# Substitutions in a minibinder against ethanolamine-phosphate cytidylyltransferase

The target was ethanolamine-phosphate cytidylyltransferase from the Burkholderia cepacia complex.

Target sequence: MRLVGYLSDTFDLFHVGHLNILRYAKEHCDYLVVGVATDELIHKTSGMHPVIPFNERLEIVRSVRSVDSAIADATGDWIDAWGVLQFDCLFDRAANVVSSAEKLGAGIAIPDVEVVHLKPLPTTSSASLRDTLESINRLARDVCFDVDPASLAIRRALQ

Starting binder sequence: SDAPYRPFVESVRPIEPDVDEKEAIEFFKKYLKENGLSEEAANDPDVINAAQREFLVYLAEKRKQ

The two are predicted to dock like this:
Amino acid sequence: MRLVGYLSDTFDLFHVGHLNILRYAKEHCDYLVVGVATDELIHKTSGMHPVIPFNERLEIVRSVRSVDSAIADATGDWIDAWGVLQFDCLFDRAANVVSSAEKLGAGIAIPDVEVVHLKPLPTTSSASLRDTLESINRLARDVCFDVDPASLAIRRALQ
Amino acid sequence: SDAPYRPFVESVRPIEPDVDEKEAIEFFKKYLKENGLSEEAANDPDVINAAQREFLVYLAEKRKQ
């Protein structure tokens, strides 16, 4: 029985791939909690800034019908979220949850949680969108166009 | 009057910030009664945690209707 499920992601540049993953997760639990990475976490772990600010990403995810609750993920560690939520299953979106099993082998206790591996969706991705936006920004710079706010946001996100 | 049940409400609030406190308290009272538990069990972390999970599911089911 899978009562409470947990899934965490950046949800930057939200697209149908995110939506399909959330729908799939909700079909496999009764209450879906979704973690949304904070701006600070994204910067700390990737060196980049998200295109869409945390509060807006959270509001978008919270508005998805399949999402019962959306909360901040400031640490990126599902074990911290488990300490608060005591969820029964973890939806691993292409992330390597095997690393958590390796932590167990190093003497770190891992909670009794069922891991559900999500298949990558062969549709639009945030990485593909980011690459497209970066290419557009490079073209604008090469032809000496005036820099607009969207281009500036993209440059900030890539730094 | 509802002070003994406050710990349960506060356990739900991080997950459901807009929780209806009266609804949560009534659910928890019913949960205790149906499980043969006294009011003193209301501050037992294991009882709170189990009831929280059932309350979250209850909320999700209510939203489908």

All structures and binding effects described here were computed, and none was measured.

## 1. I15→D

The binder bearing I15→D was predicted to underperform the template (the best design so far, here the starting sequence). In helix 1, I15 had packed against target Y31 and L85 and made a backbone hydrogen bond to target S69. The mutant could not be placed reliably, plausibly because a carboxylate is costly to bury against nonpolar side chains.

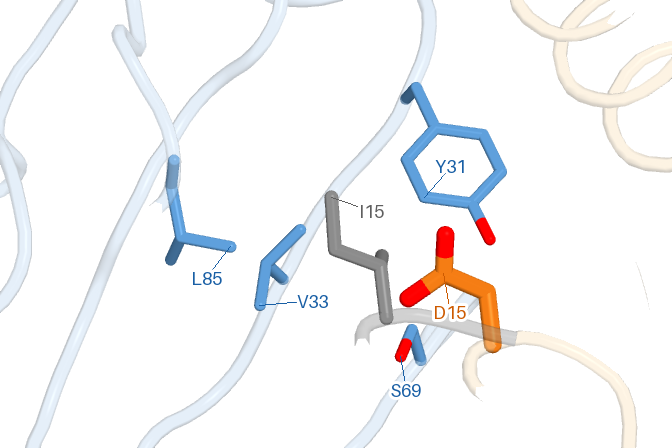
I15→D with target Y31, V33, S69 and L85, showing the old side chain in gray, the new one in orange and target residues in blue. Each close-up shows one of several predicted models, with close polar atoms joined by dashes; the text goes by what most predictions agree on, which may be fewer bonds.

## 2. P14→E

With P14→E introduced, the binder was modelled as an essentially unchanged partner, and the template was retained. Proline in helix 1 had grazed target I71, whereas glutamate rested against target V84. Binder R53 also gained a hydrogen bond to the backbone of target R2, but these new contacts brought no evident net benefit.

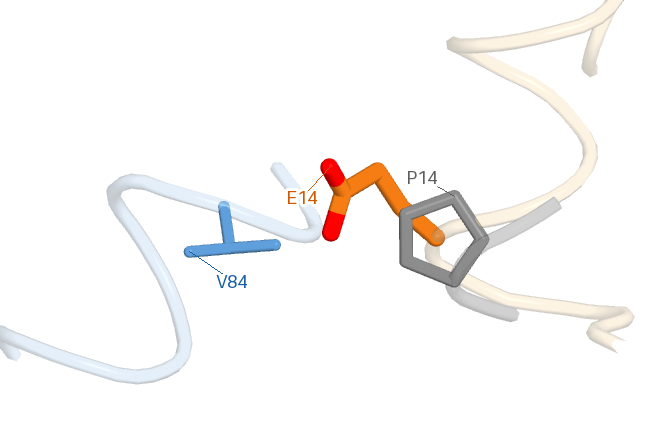
P14→E with target V84.

## 3. L56→E

For L56→E, predicted binding was looser than the template's. L56, in helix 4, had lain against target Y31, and no dependable binding mode emerged with glutamate. The aromatic ring probably favored a nonpolar neighbor over a charge that needs hydration.

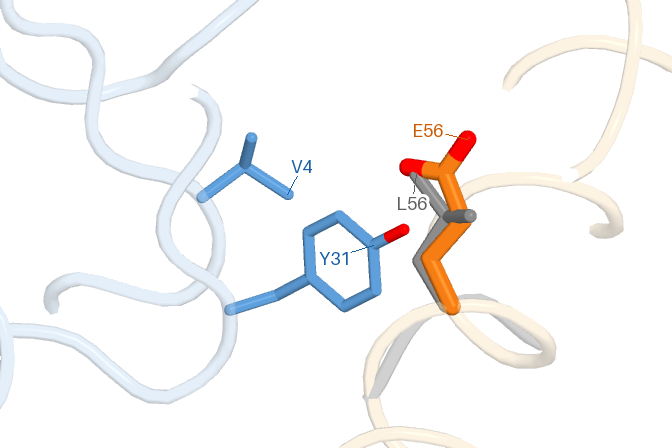
L56→E with target V4 and Y31.

## 4. S11→V

The S11→V mutant fell short of the template in the predictions. S11, in helix 1, had no persistent contact with the target, so the contacts did not explain why the mutant's placement became uncertain. An effect on the binder's own helix was possible, since β-branched valine is a modest helix former.

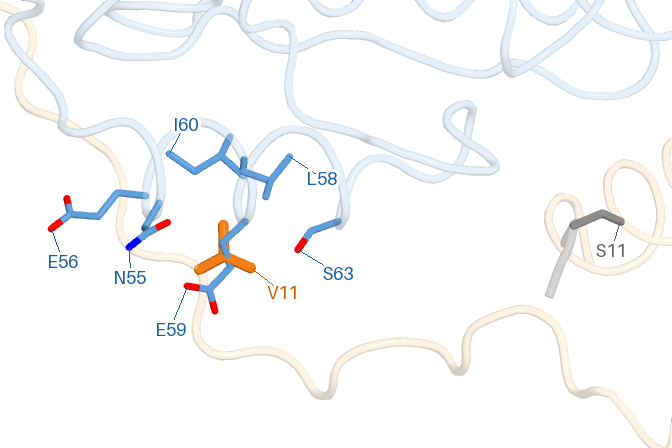
S11→V with target N55, E56, L58, E59, I60 and S63.

## 5. E16→Y

Introducing E16→Y was predicted to make the binder a looser partner. Loop residue E16 had both hydrogen-bonded to target Y31 and packed against it, whereas the mutant lacked a well-defined pose. Tyrosine can also form hydrogen bonds, but its bulky ring may have been unable to reproduce the carboxylate's geometry.

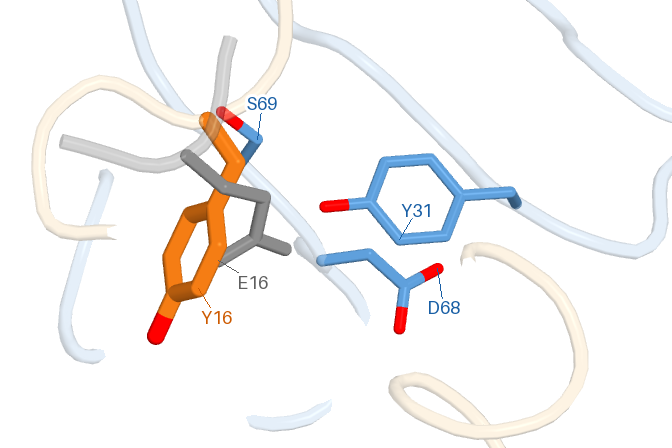
E16→Y with target Y31, D68 and S69.

## 6. V57→N

In the case of V57→N, computed binding weakened. V57, in helix 4, had only brushed target L3 and D30, yet the mutant gave no trustworthy complex. Asparagine is more polar than valine and is a poor helix former, and either property may have contributed.

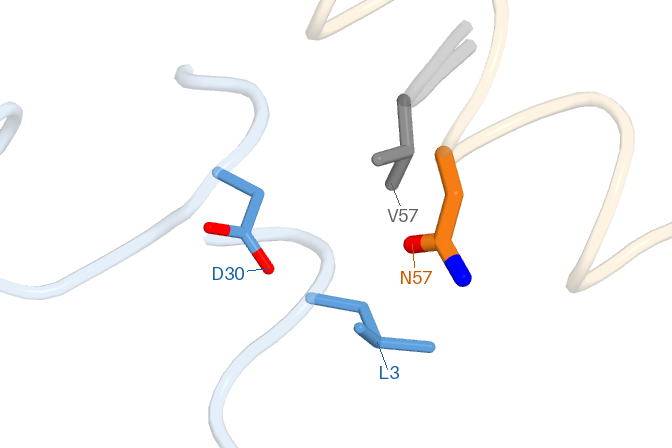
V57→N with target L3 and D30.

## 7. V57→I

The binder carrying V57→I was predicted to perform like the template, so valine was kept. Isoleucine packed against target R2 and D30, replacing valine's marginal contacts with L3 and D30. The position appeared to tolerate a larger aliphatic side chain without profiting from it.

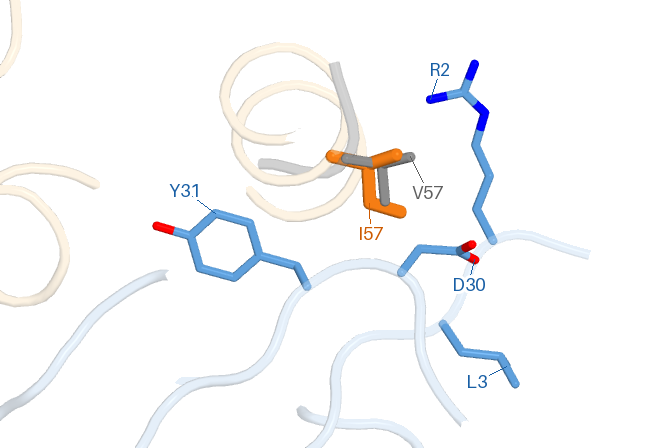
V57→I with target R2, L3, D30 and Y31.

## 8. A60→K

With A60→K in place, the binder became a looser partner in the models. A60, in helix 4, had sat just within reach of target K26, D30, Y31 and D68. Despite the two nearby aspartates, the lysine mutant found no convincing orientation, perhaps because the long side chain was crowded or repelled by target K26.

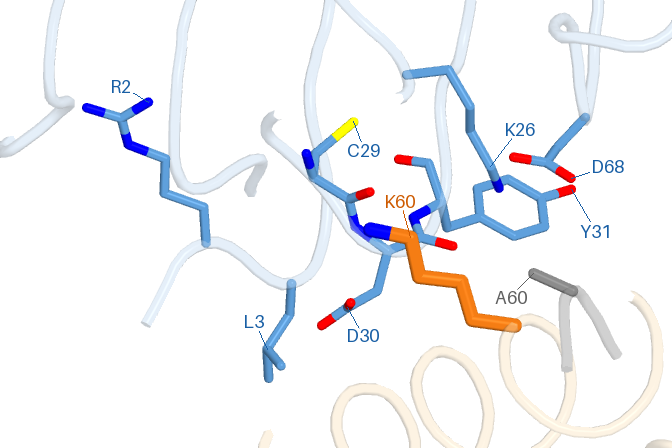
A60→K with target R2, L3, K26, C29, D30, Y31 and D68.

## 9. A60→P

The A60→P mutant was computed to underperform the template. Alanine's light contacts with target K26, D30, Y31 and D68 gave way to an uncertain arrangement. Proline lacks the amide hydrogen needed for helical hydrogen bonding and probably distorted helix 4.

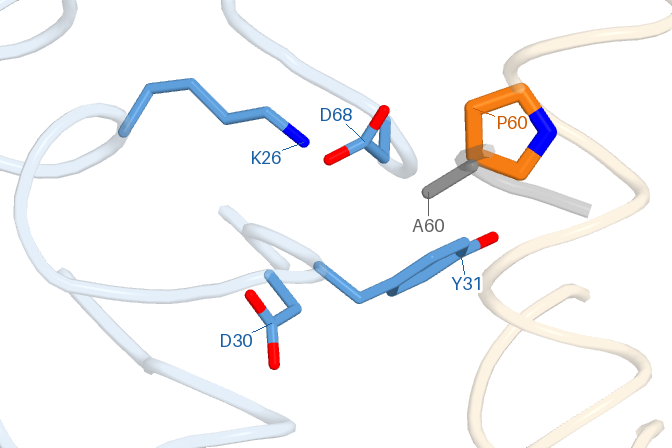
A60→P with target K26, D30, Y31 and D68.

## 10. Q52→R

Engineering Q52→R into the binder made it a far tighter predicted partner, and this mutant became the template. Glutamine in helix 4 had scarcely reached target L85, whereas arginine hydrogen-bonded to that residue's backbone. Elsewhere, binder I15 gained packing against target V33, and binder R53 against target R2. The longer side chain likely brought a good donor to an available carbonyl and helped seat both helices.

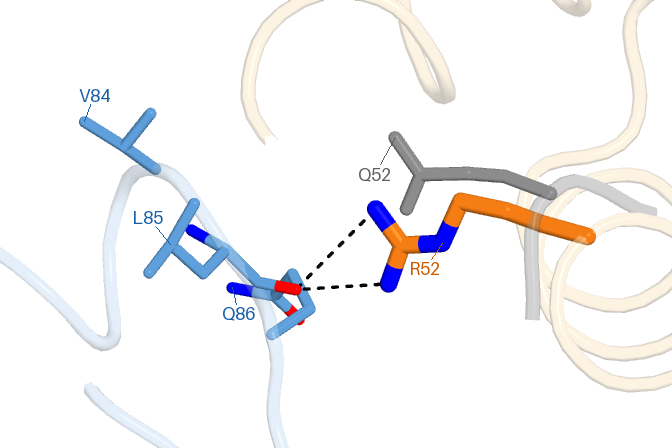
Q52→R with target V84, L85 and Q86.

## 11. V57→D

For V57→D, modelled binding was far looser. In the new template, V57 packed against target R2 and D30, but with aspartate the binder could not be positioned with confidence. Lost nonpolar contact and repulsion from D30 may have outweighed any attraction to R2, in keeping with the results for asparagine and isoleucine.

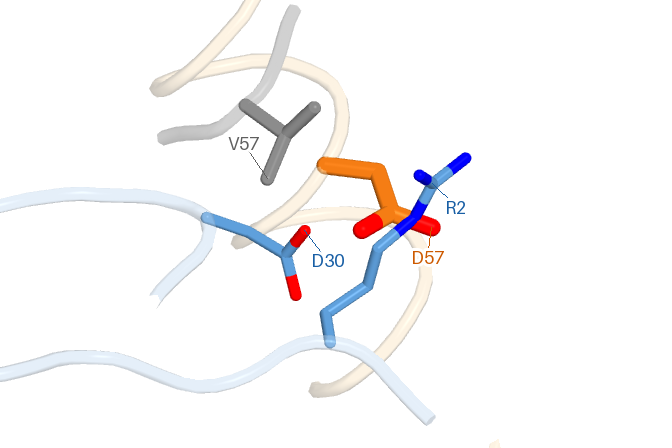
V57→D with target R2 and D30.

## 12. Y5→F

The binder bearing Y5→F was predicted to outperform the template, and Y5→F + Q52→R was carried forward. Neither aromatic residue at this helix 1 position made lasting contact with the target, although binder R53 gained packing against target D88. Removing the hydroxyl may have acted indirectly through the binder's fold, but the contacts did not establish a cause.

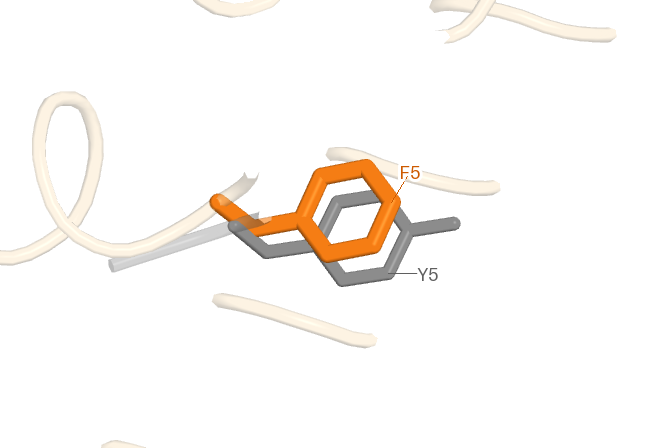
Y5→F, with no target residue close enough to be drawn.

## 13. R53→D

Once R53→D was introduced, the binder was expected to be a much looser partner. R53, in helix 4, had packed against target R2 and D88 and formed a salt bridge with the latter. No reliable complex was obtained for the mutant, presumably because charge reversal set one carboxylate against another.

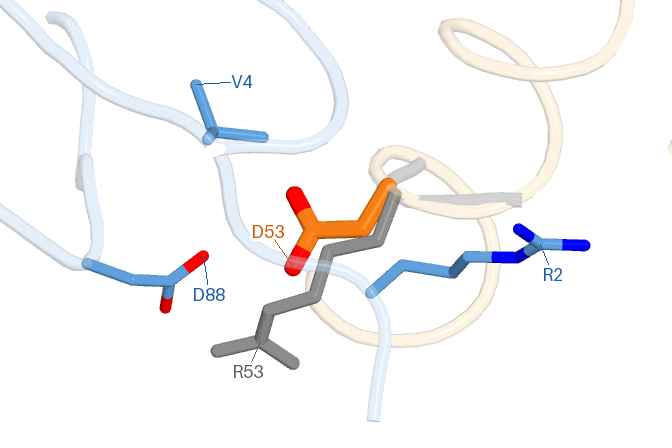
R53→D with target R2, V4 and D88.

## 14. I15→P

With I15→P, predicted affinity fell sharply. Isoleucine had packed against target Y31 and V33 and hydrogen-bonded through its backbone to target S69, whereas proline only skimmed target I71 and L85. The binder shifted, and its R52 lost a hydrogen bond to the backbone of target Q86. Proline's constrained ring and missing amide hydrogen probably compromised both roles of this position.

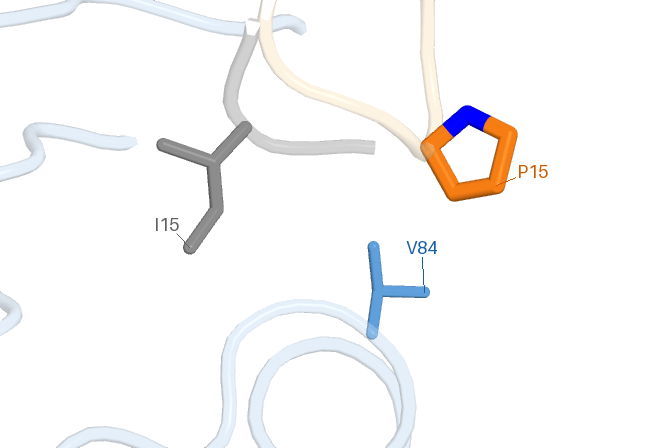
I15→P with target V84.

## 15. I15→V

The I15→V mutant trailed the template by a wide margin in the predictions. Valine preserved the packing against target Y31 and the backbone hydrogen bond to target S69, but lost the contact with target V33. The binder also moved, breaking the packing of its R53 and V57 against target R2 and the salt bridge from its E54 to R2. Isoleucine's extra carbon thus seemed to help hold the wider interface in register.

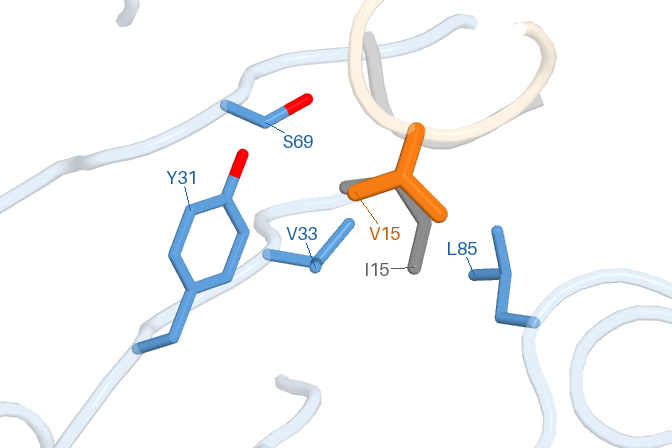
I15→V with target Y31, V33, S69 and L85.

## 16. R53→N

Building in R53→N yielded a tighter predicted partner, which became the template. The salt bridge to target D88 was replaced by a hydrogen bond. Asparagine also kept the packing against target R2, hydrogen-bonded to its backbone and added contact with target V4. A short neutral amide, able to donate and accept hydrogen bonds, apparently suited the site better than arginine, while the similarly sized aspartate had offered D88 a like charge and no side-chain donor.

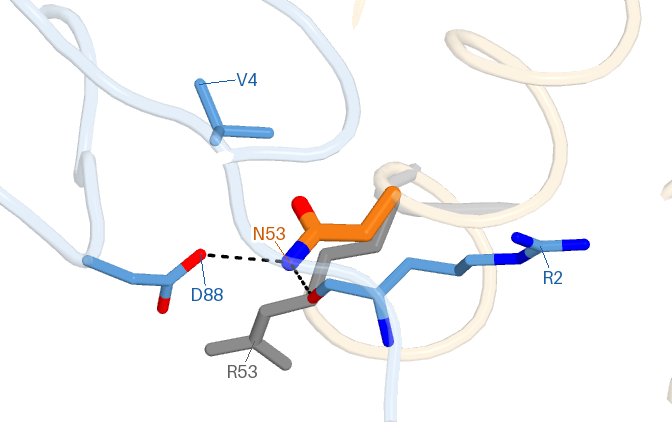
R53→N with target R2, V4 and D88.

## 17. L56→W

For L56→W, computed binding was far weaker than the template's, and leucine was retained. L56 had packed against target Y31, whereas the tryptophan mutant had no credible binding mode. The indole was probably too large. Together with the glutamate result, this suggested that both size and nonpolar character mattered here.

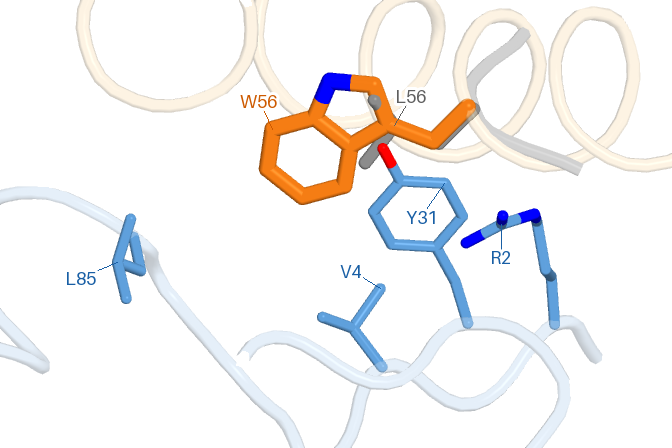
L56→W with target R2, V4, Y31 and L85.

## Final design and preferences of the target

The best design was Y5→F + Q52→R + R53→N. It was predicted to bind far better than the starting binder, and its interface was modelled with confidence.

Final binder sequence: SDAPFRPFVESVRPIEPDVDEKEAIEFFKKYLKENGLSEEAANDPDVINAARNEFLVYLAEKRKQ

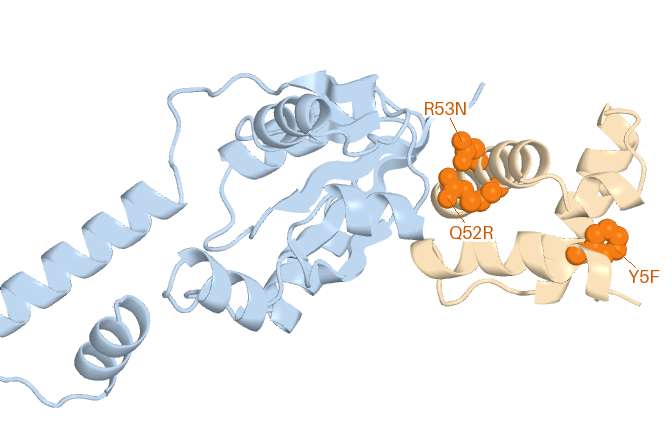
The whole final complex, with the target in pale blue, the binder in pale orange and the side chains changed by Y5→F + Q52→R + R53→N as orange spheres.

The predictions favored closely fitted nonpolar side chains around target Y31, supplied by binder I15, L56 and A60. Position 15 did best with isoleucine, which also reached target V33 and bonded through its backbone to target S69. Among the residues tried, position 56 preferred leucine and position 60 the small alanine. Binder E16 added a hydrogen bond to Y31, and position 57 accepted either valine or isoleucine against target R2 and D30.

Beside this patch, the models favored hydrogen bonds to the target's backbone: a long donor, R52, for target L85 and Q86, and a compact amide, N53, for target R2, with a further bond to D88. Binder E54 formed a salt bridge with target R2, binder R63 bonded to the backbone of target D68, and binder K64 lay near the like charge of target K26, but none of these three was varied. Phenylalanine was preferred to tyrosine at binder position 5, away from the interface, and position 14 tolerated proline or glutamate.

The predictions disfavored acidic residues at binder positions 15, 53, 56 and 57, proline at 15 and 60, and the bulkier replacements tried at 16, 56 and 60. They also argued against asparagine at 57, valine at 11 and even the conservative shortening of I15 to valine.